# Fitting a helical minibinder to a Paenibacillus DNA-packaging protein

A surface that mixes nonpolar side chains with charged ones poses a chemical problem: a binder must shield the nonpolar groups from water without burying a charge that has no partner. The target here, a DNA-packaging protein from Paenibacillus, presents such a surface across its helices and loops. The binder is a 90-residue minibinder that meets it with two helices.

Target sequence: MPLEDEVLDLIKQRMGLQEPVLDGLIKSYMDEIRQRILNYTRQQVVPTGLKYTWMNMTLDLLKVREYNRPEVAALLGAEAVEVKIGDTSVKLGASPSFTADVIVTGYAADLRRYRRMGWQG

Starting binder: HKEEQIRLLKVALKQLLEMLIQQEHQVSFDFKFEIRNAKRNGEDSEEEVEELEQELKAFREGLKKPRKQVKALIEQVEKAEEELERHHHQ

Predicted complex (target, then binder):
Amino acid sequence: MPLEDEVLDLIKQRMGLQEPVLDGLIKSYMDEIRQRILNYTRQQVVPTGLKYTWMNMTLDLLKVREYNRPEVAALLGAEAVEVKIGDTSVKLGASPSFTADVIVTGYAADLRRYRRMGWQG
Amino acid sequence: HKEEQIRLLKVALKQLLEMLIQQEHQVSFDFKFEIRNAKRNGEDSEEEVEELEQELKAFREGLKKPRKQVKALIEQVEKAEEELERHHHQ
């Protein structure tokens, strides 16, 4: 089973999802995290030892980007009693890459163990 | 409802800050344990210890700015939350 499919399944498990309705959104965030993992580690694919790191980084990103969704609010431990539409997302989106960059920094110790150092071809 | 959205954003940011704090503690503990083990192996371990100490220092320094930025966002959200609470009582 491809690692990406495993990470998607793990994320859905943590969110209590069985249907594919959010698969596209989750995969989009997984790709955003994947690019940062690859940039940091200088690998061509995400090492299998980073499976749970990839999952956790993506879940953290979902929490800060999609907190208004009931499925994510449940992850935050909050009751999703009412769903409201607002414009507060503007504050967090001051820098498109900010939250993903913060998340990469927090997991840097995990990522550094898989970093390929030395020459670049 | 703006109040609920702000509360959820606050919770999400606090969880992000807690992740940064937990990572610093766990990684610092692991580095210190590795450094102690390297010192006990003796001999030509001084270079290994120095490298580990520099890596720990770099990791801790790297977390300072992100932690400040997330704390500042939390303070901003808390001010917005207080403003909405006052409007709710009018």

All structures are predictions, and every outcome is computed from them, with nothing measured. Each design is compared with its parent, the best design up to that point, and mutations always refer to the binder.

## The N-terminal turns of helix 1

Design 1 combines Leu8Phe and Gly62Arg. Leu8 lies in helix 1 against target Tyr67, Ala73 and Leu76, while Gly62 in helix 2 only grazes target Thr105. The modelled interface deteriorates, and both mutations are dropped. No reliable binding geometry emerges. Either larger side chain could crowd the target, but their effects cannot be separated.

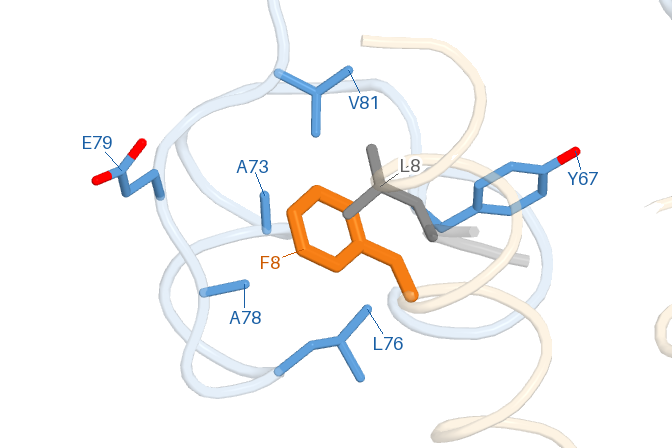
Leu8Phe near target Tyr67, Ala73 and Leu76, with the old side chain gray, the new one orange and target residues blue. Dashes in these pictures mark polar contacts in a single prediction; the text follows the consensus of the predictions, so the two can differ.

Design 2 carries Leu9Arg, replacing a leucine that rests on target Tyr67 and Leu92. Predicted affinity is essentially unchanged, so the parent stays. Arginine keeps both contacts, probably because its aliphatic stem can stand in for leucine. Elsewhere, binder Asp30 gains a salt bridge to target Arg113.

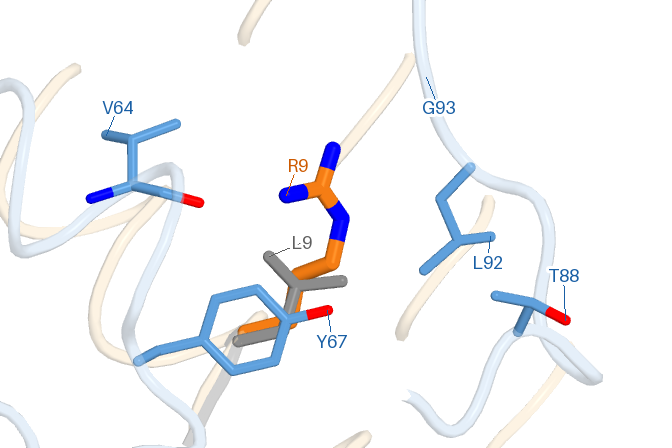
Leu9Arg beside target Tyr67 and Leu92.

Design 3 pairs Leu8Val, at the contact with target Tyr67, Ala73 and Leu76, with Pro66Ser, where helix 2 meets target Val102 and Thr105. The modelled interface holds level, and neither mutation is kept. Val8 no longer reaches Leu76, and Ser66 lets go of Thr105, suggesting that these particular contacts are dispensable.

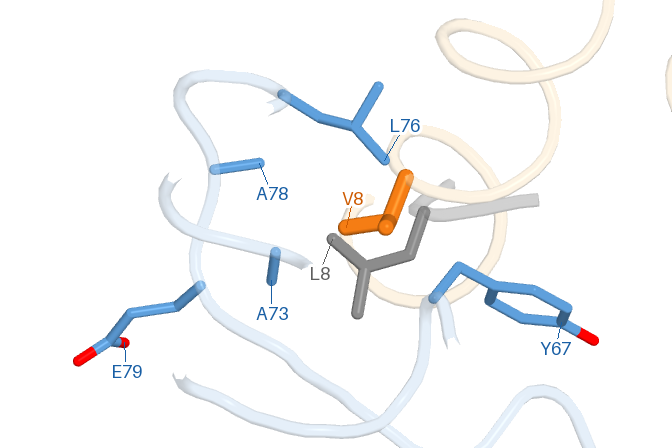
Leu8Val with target Tyr67, Ala73 and Leu76.

## The middle of helix 1

In design 4, Leu16Asn alters a residue seated on target Val64 and Val102, and Glu55Ala removes a helix 2 salt bridge to target Arg112. Predicted affinity decreases sharply, and the pair is discarded. The binder cannot be placed with confidence. A polar amide between valines is plausibly costly, though the lost charge pair may also contribute.

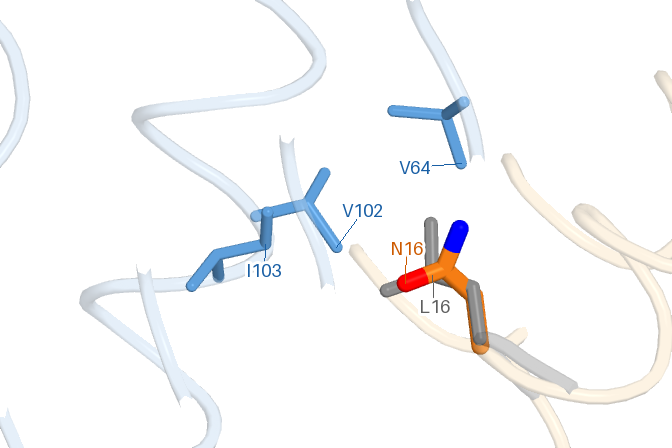
Leu16Asn, laid onto the parent's pose, near target Val64, Val102 and Ile103.

Design 5 makes the single mutation Ala12Ile, where alanine touches target Val64 and Leu76. It is expected neither to help nor to hurt, and is set aside. Isoleucine additionally reaches target Lys63 and Tyr67, but binder Leu8 and Val11 lose some packing and Gln15 loses its hydrogen bond to target Lys63. The gains and losses may cancel.

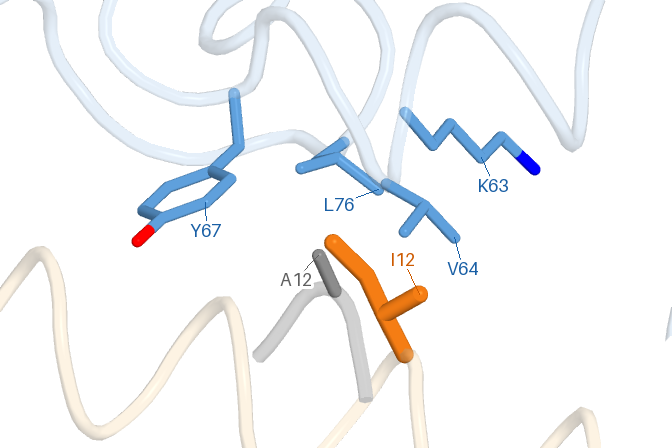
Ala12Ile among target Lys63, Val64, Tyr67 and Leu76.

Design 6 joins His1Phe and Gln15Leu. His1 brushes target Lys84 and Ile85, while Gln15 hydrogen-bonds to target Lys63 and the backbone of Leu76. The combination is expected to hurt and is not retained. The binder shifts, Phe1 finds no lasting partner, and Leu15 lies against target Glu79. Leucine's inability to hydrogen-bond is a likely cause, although it is not tested alone.

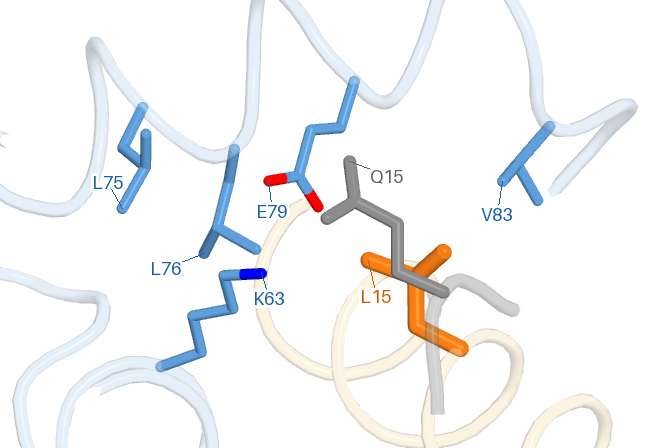
Gln15Leu near target Lys63, Leu76 and Glu79.

Design 7 introduces Met19Arg, at a methionine lying over target Gly106 and Tyr107. Predicted affinity increases, and this design becomes the parent. Arginine preserves the packing while adding a salt bridge to target Asp60 and a hydrogen bond to Tyr107. The binder resettles, bringing its Leu16 onto target Ile103 and its Leu20 onto target Thr105, although binder Glu55 loses its salt bridge. The position appears to suit a long stem with a charged, hydrogen-bonding tip.

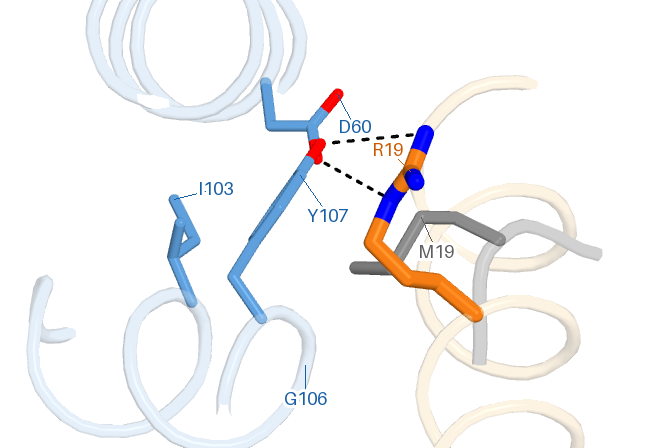
Met19Arg with target Asp60, Gly106 and Tyr107.

Design 8 tests Ala12Tyr with Glu34Asp. In the new parent, Ala12 contacts target Lys63, Val64 and Leu76, and Glu34 pairs with target Arg112. The modelled interface is about as good as before, and the parent is retained. Tyr12 hydrogen-bonds to target Asp60, and Asp34 keeps the salt bridge. However, the binder moves and its Gln15 releases target Lys63, which may offset the new bond.

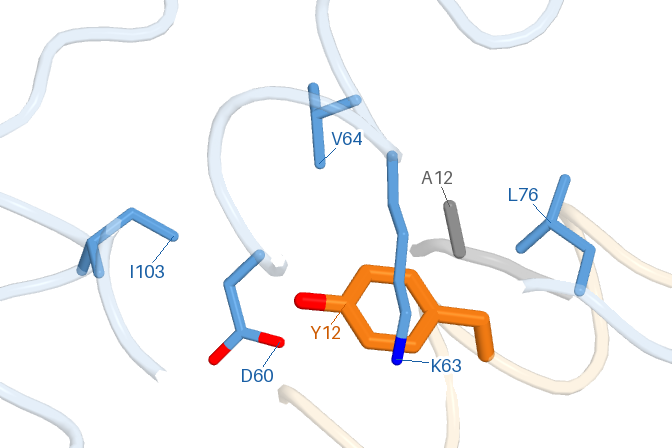
Ala12Tyr with target Asp60, Lys63, Val64 and Leu76.

Design 9 combines Ala12Ile, at the same contact, with Gln23Ala. Gln23 hydrogen-bonds to the backbone of target Gly106, Ala108 and Ala109. The modelled interface improves, and both mutations carry forward. In a shifted pose, Ile12 adds target Tyr67 to its contacts, while Ala23 touches only Gly106. A small residue may let the helix sit more comfortably against the glycine. Ala12Ile alone was neutral in an earlier parent, but neither mutation is isolated in this one.

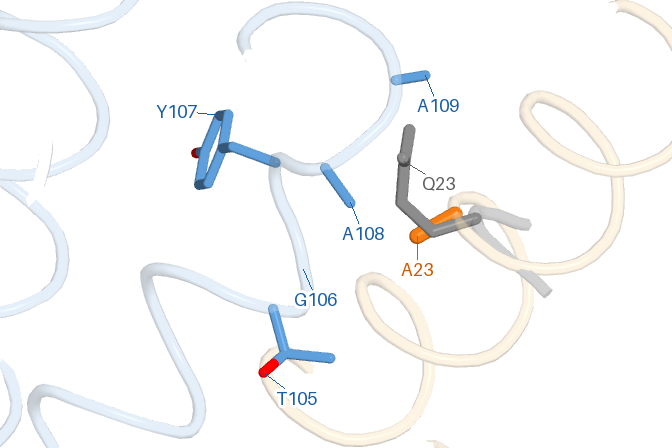
Gln23Ala beside target Gly106, Ala108 and Ala109.

## The length of helix 1 and its neighbors in helix 2

Design 10 carries Leu20Arg and Asp30Arg. Leu20 covers target Val102 and Thr105, and Asp30 forms a salt bridge with target Arg113. Predicted affinity decreases steeply, and the design is abandoned. It yields no trustworthy pose. One mutation puts a charge on a largely nonpolar patch and the other sets like charges face to face, so either could be responsible.

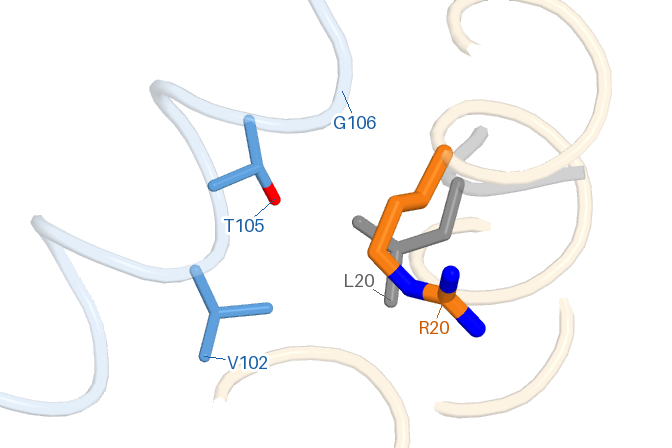
Leu20Arg near target Val102 and Thr105.

In design 11, Leu16Phe enlarges a residue touching target Val102, and Glu51Lys reverses a helix 2 charge with no regular target partner. Predicted affinity stays about the same, leaving the parent in place. Phe16 reaches target Asp60, Val64, Phe98 and Ile103, while Lys51 skims target Met117. The binder shifts, and its Leu9, Ile12 and Leu20 each give up some packing, so the ring seems to redistribute contact without net benefit.

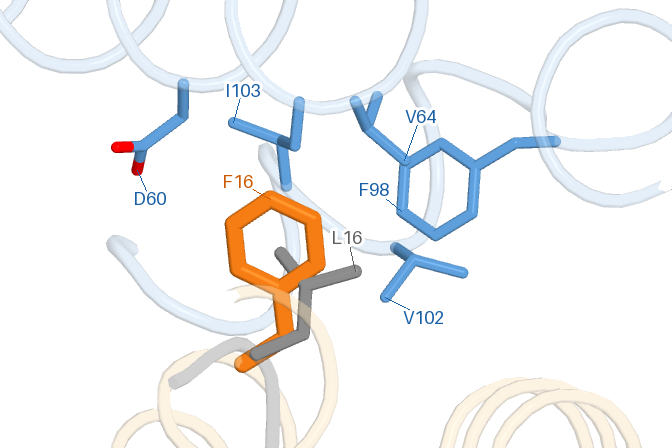
Leu16Phe among target Asp60, Val64, Phe98, Val102 and Ile103.

Design 12 makes Val11Arg, at a valine that has no persistent target contact in this parent. The modelled interface is effectively unchanged, and the mutation is not adopted. Arg11 lies against target Leu76 and hydrogen-bonds to its backbone. Such a bond at the edge of the site may be worth little because water competes for it.

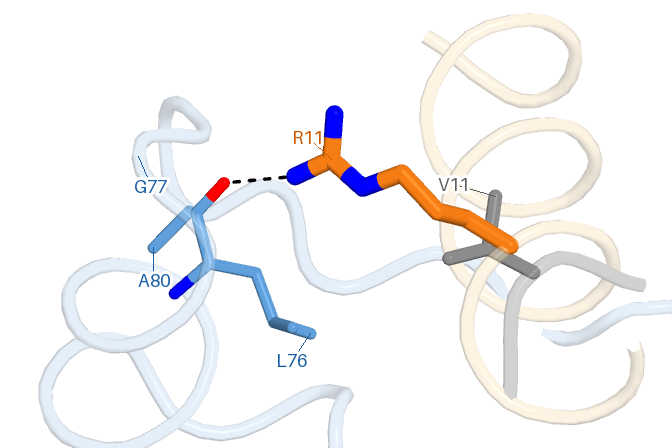
Val11Arg beside target Leu76 and Gly77.

Design 13 brings together Leu9Arg and Phe31Ile. Leu9 contacts target Tyr67 and Leu92, and Phe31 leans on target Arg112. The pair is expected to help, and this design becomes the parent. Both new residues keep those partners, but the binder moves so that helix 2 engages more: its Glu55 regains the salt bridge to target Arg112, its Val70 meets target Phe98, and its Leu73 meets target Gly93. The gain may come from this reseating. Leu9Arg alone was neutral earlier, which hints at a role for Phe31Ile without establishing it.

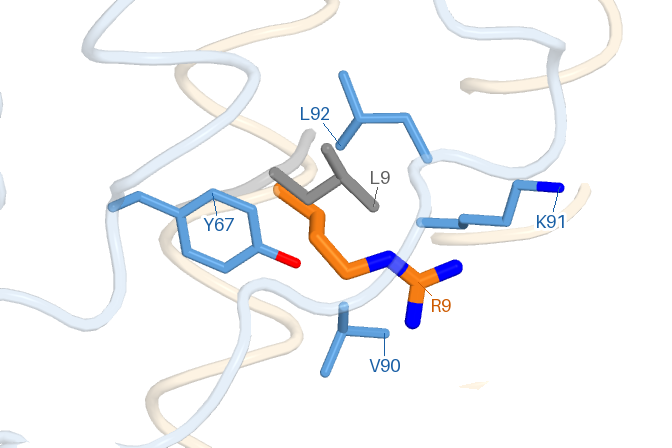
Leu9Arg with target Tyr67, Lys91 and Leu92.

Design 14 applies Ala23Lys, at the contact with target Gly106, and Gln69Ala, which shortens a helix 2 residue lying on target Phe98. The modelled interface deteriorates severely, and both are rejected. The predictions give no dependable arrangement of the complex. Lysine may fit poorly where glutamine could bond to the backbone and alanine needed little room, but lost cover over Phe98 is also a possible cause.

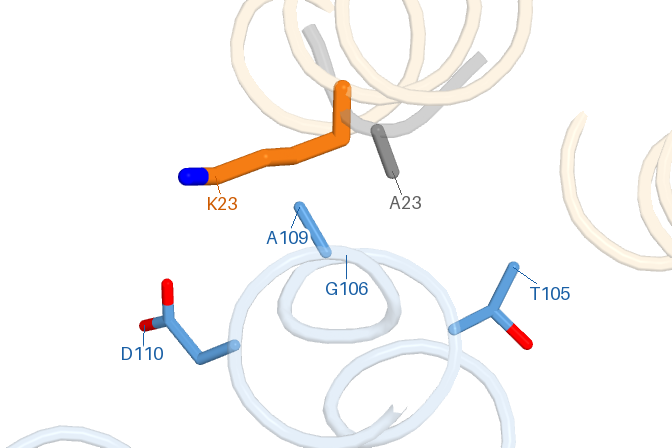
Ala23Lys near target Thr105, Gly106 and Ala109.

## The flanks of the two helices

Design 15 combines Lys2Leu, at a residue with no stable target contact, and Val11Arg, where valine now just reaches target Leu76. Predicted affinity shows no clear change, and the parent stands. Leu2 finds target Val90, and Arg11 again bonds to the backbone of target Leu76. These peripheral contacts apparently add little.

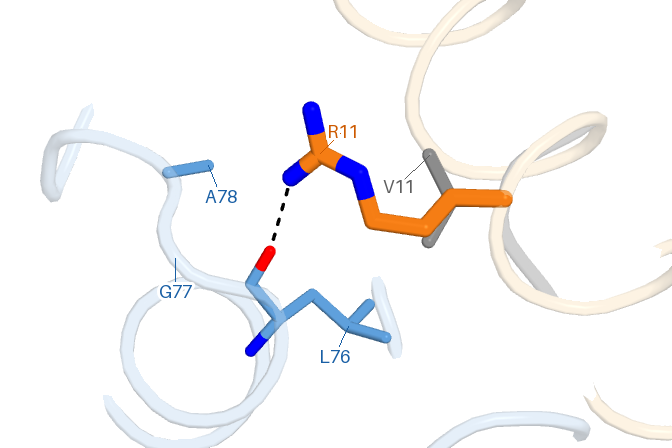
Val11Arg near target Leu76, Gly77 and Ala78.

Design 16 pairs Val11Arg, at the same light contact, with Glu50Lys, at a helix 2 position that does not engage the target. The expected effect is neutral, and neither is carried forward. Lys50 remains unengaged. Arg11 makes its backbone bond, while binder Gln15 loses its bond to target Lys63, possibly an even trade.

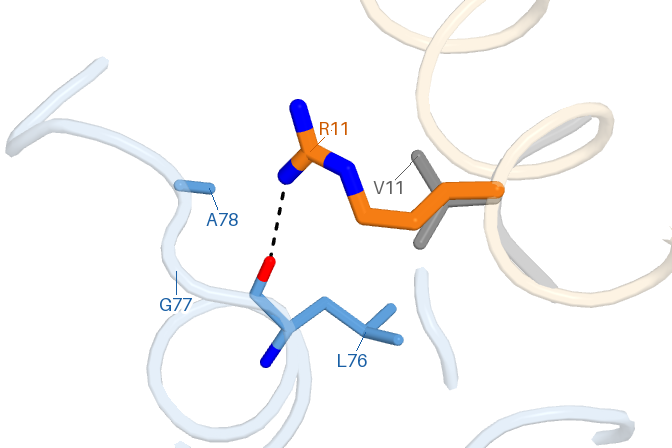
Val11Arg alongside target Leu76 and Ala78.

In design 17, Lys65Ala trims a helix 2 side chain that has no consistent partner on the target. The modelled interface neither improves nor deteriorates, so the lysine stays. Alanine also stays clear of the target, and a new contact between binder Pro66 and target Phe98 brings no evident benefit.

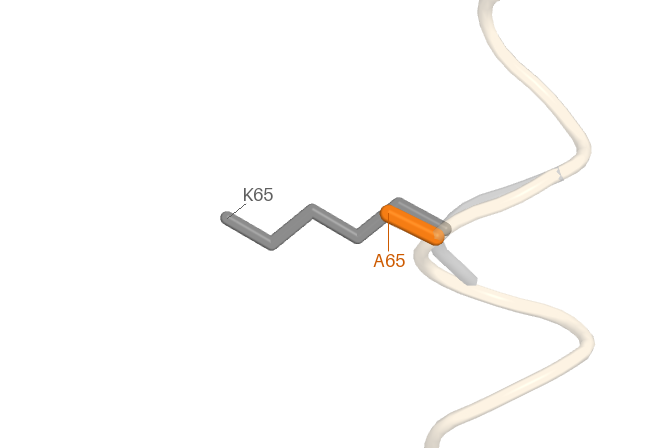
Lys65Ala, with no target residue close enough to be drawn.

Design 18 makes Glu18Ala in helix 1 and Gly62Ala in helix 2, where neither original residue maintains contact with the target. Predicted affinity is little altered, and the parent is kept. Neither alanine engages the target, which probably explains the tolerance.

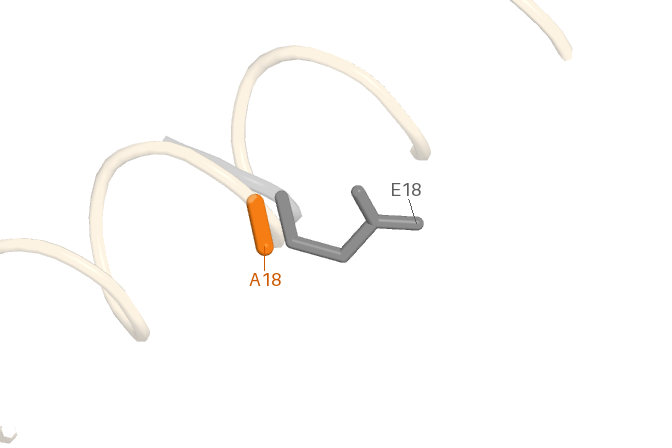
Glu18Ala, with no target residue near enough to be shown.

## The interface as a whole

The best design is design 13, which carries Leu9Arg, Ala12Ile, Met19Arg, Gln23Ala and Phe31Ile. Its modelled interface is confidently placed and greatly improved over the starting one.

Final binder: HKEEQIRLRKVILKQLLERLIQAEHQVSFDIKFEIRNAKRNGEDSEEEVEELEQELKAFREGLKKPRKQVKALIEQVEKAEEELERHHHQ

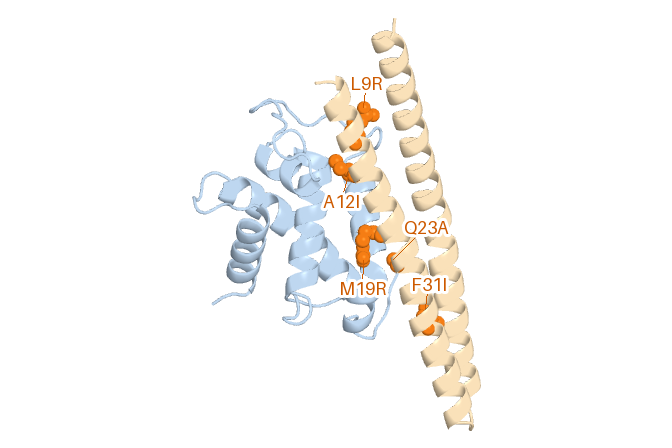
The whole final complex, with the target pale blue, the binder pale orange and side chains that differ from the start as orange spheres.

The predictions favor a nonpolar stripe along helix 1, with binder Leu8, Ile12, Leu16 and Leu20 covering target Tyr67, Leu76, Val64 and Val102. Size is fairly flexible at positions 8, 12 and 16, although Leu8Phe occurs in a weaker-scoring pair, and position 9 accepts leucine or arginine. Binder Gln69 and Val70 cover target Phe98 from helix 2.

Beside this stripe, the models favor a hydrogen-bonding residue at binder position 15 facing target Lys63 and a small residue at 23 against target Gly106. Arginine at 19 is the only mutation predicted to help on its own. Its salt bridge to target Asp60 comes and goes, and in the final model it lies over target Gly106 and Tyr107 and bonds to the Gly106 backbone. Further along, binder Ile31 rests on target Arg112, and acidic residues at 30, 34 and 55 complement target Arg112 and Arg113.

The predictions argue against polar or charged residues at binder positions 16 and 20, lysine at 23, removing the side chain of Gln69, and neutralizing or reversing the acids that face the target's arginines, though each warning rests on a paired mutation. Extra contacts at the rim bring no predicted gain.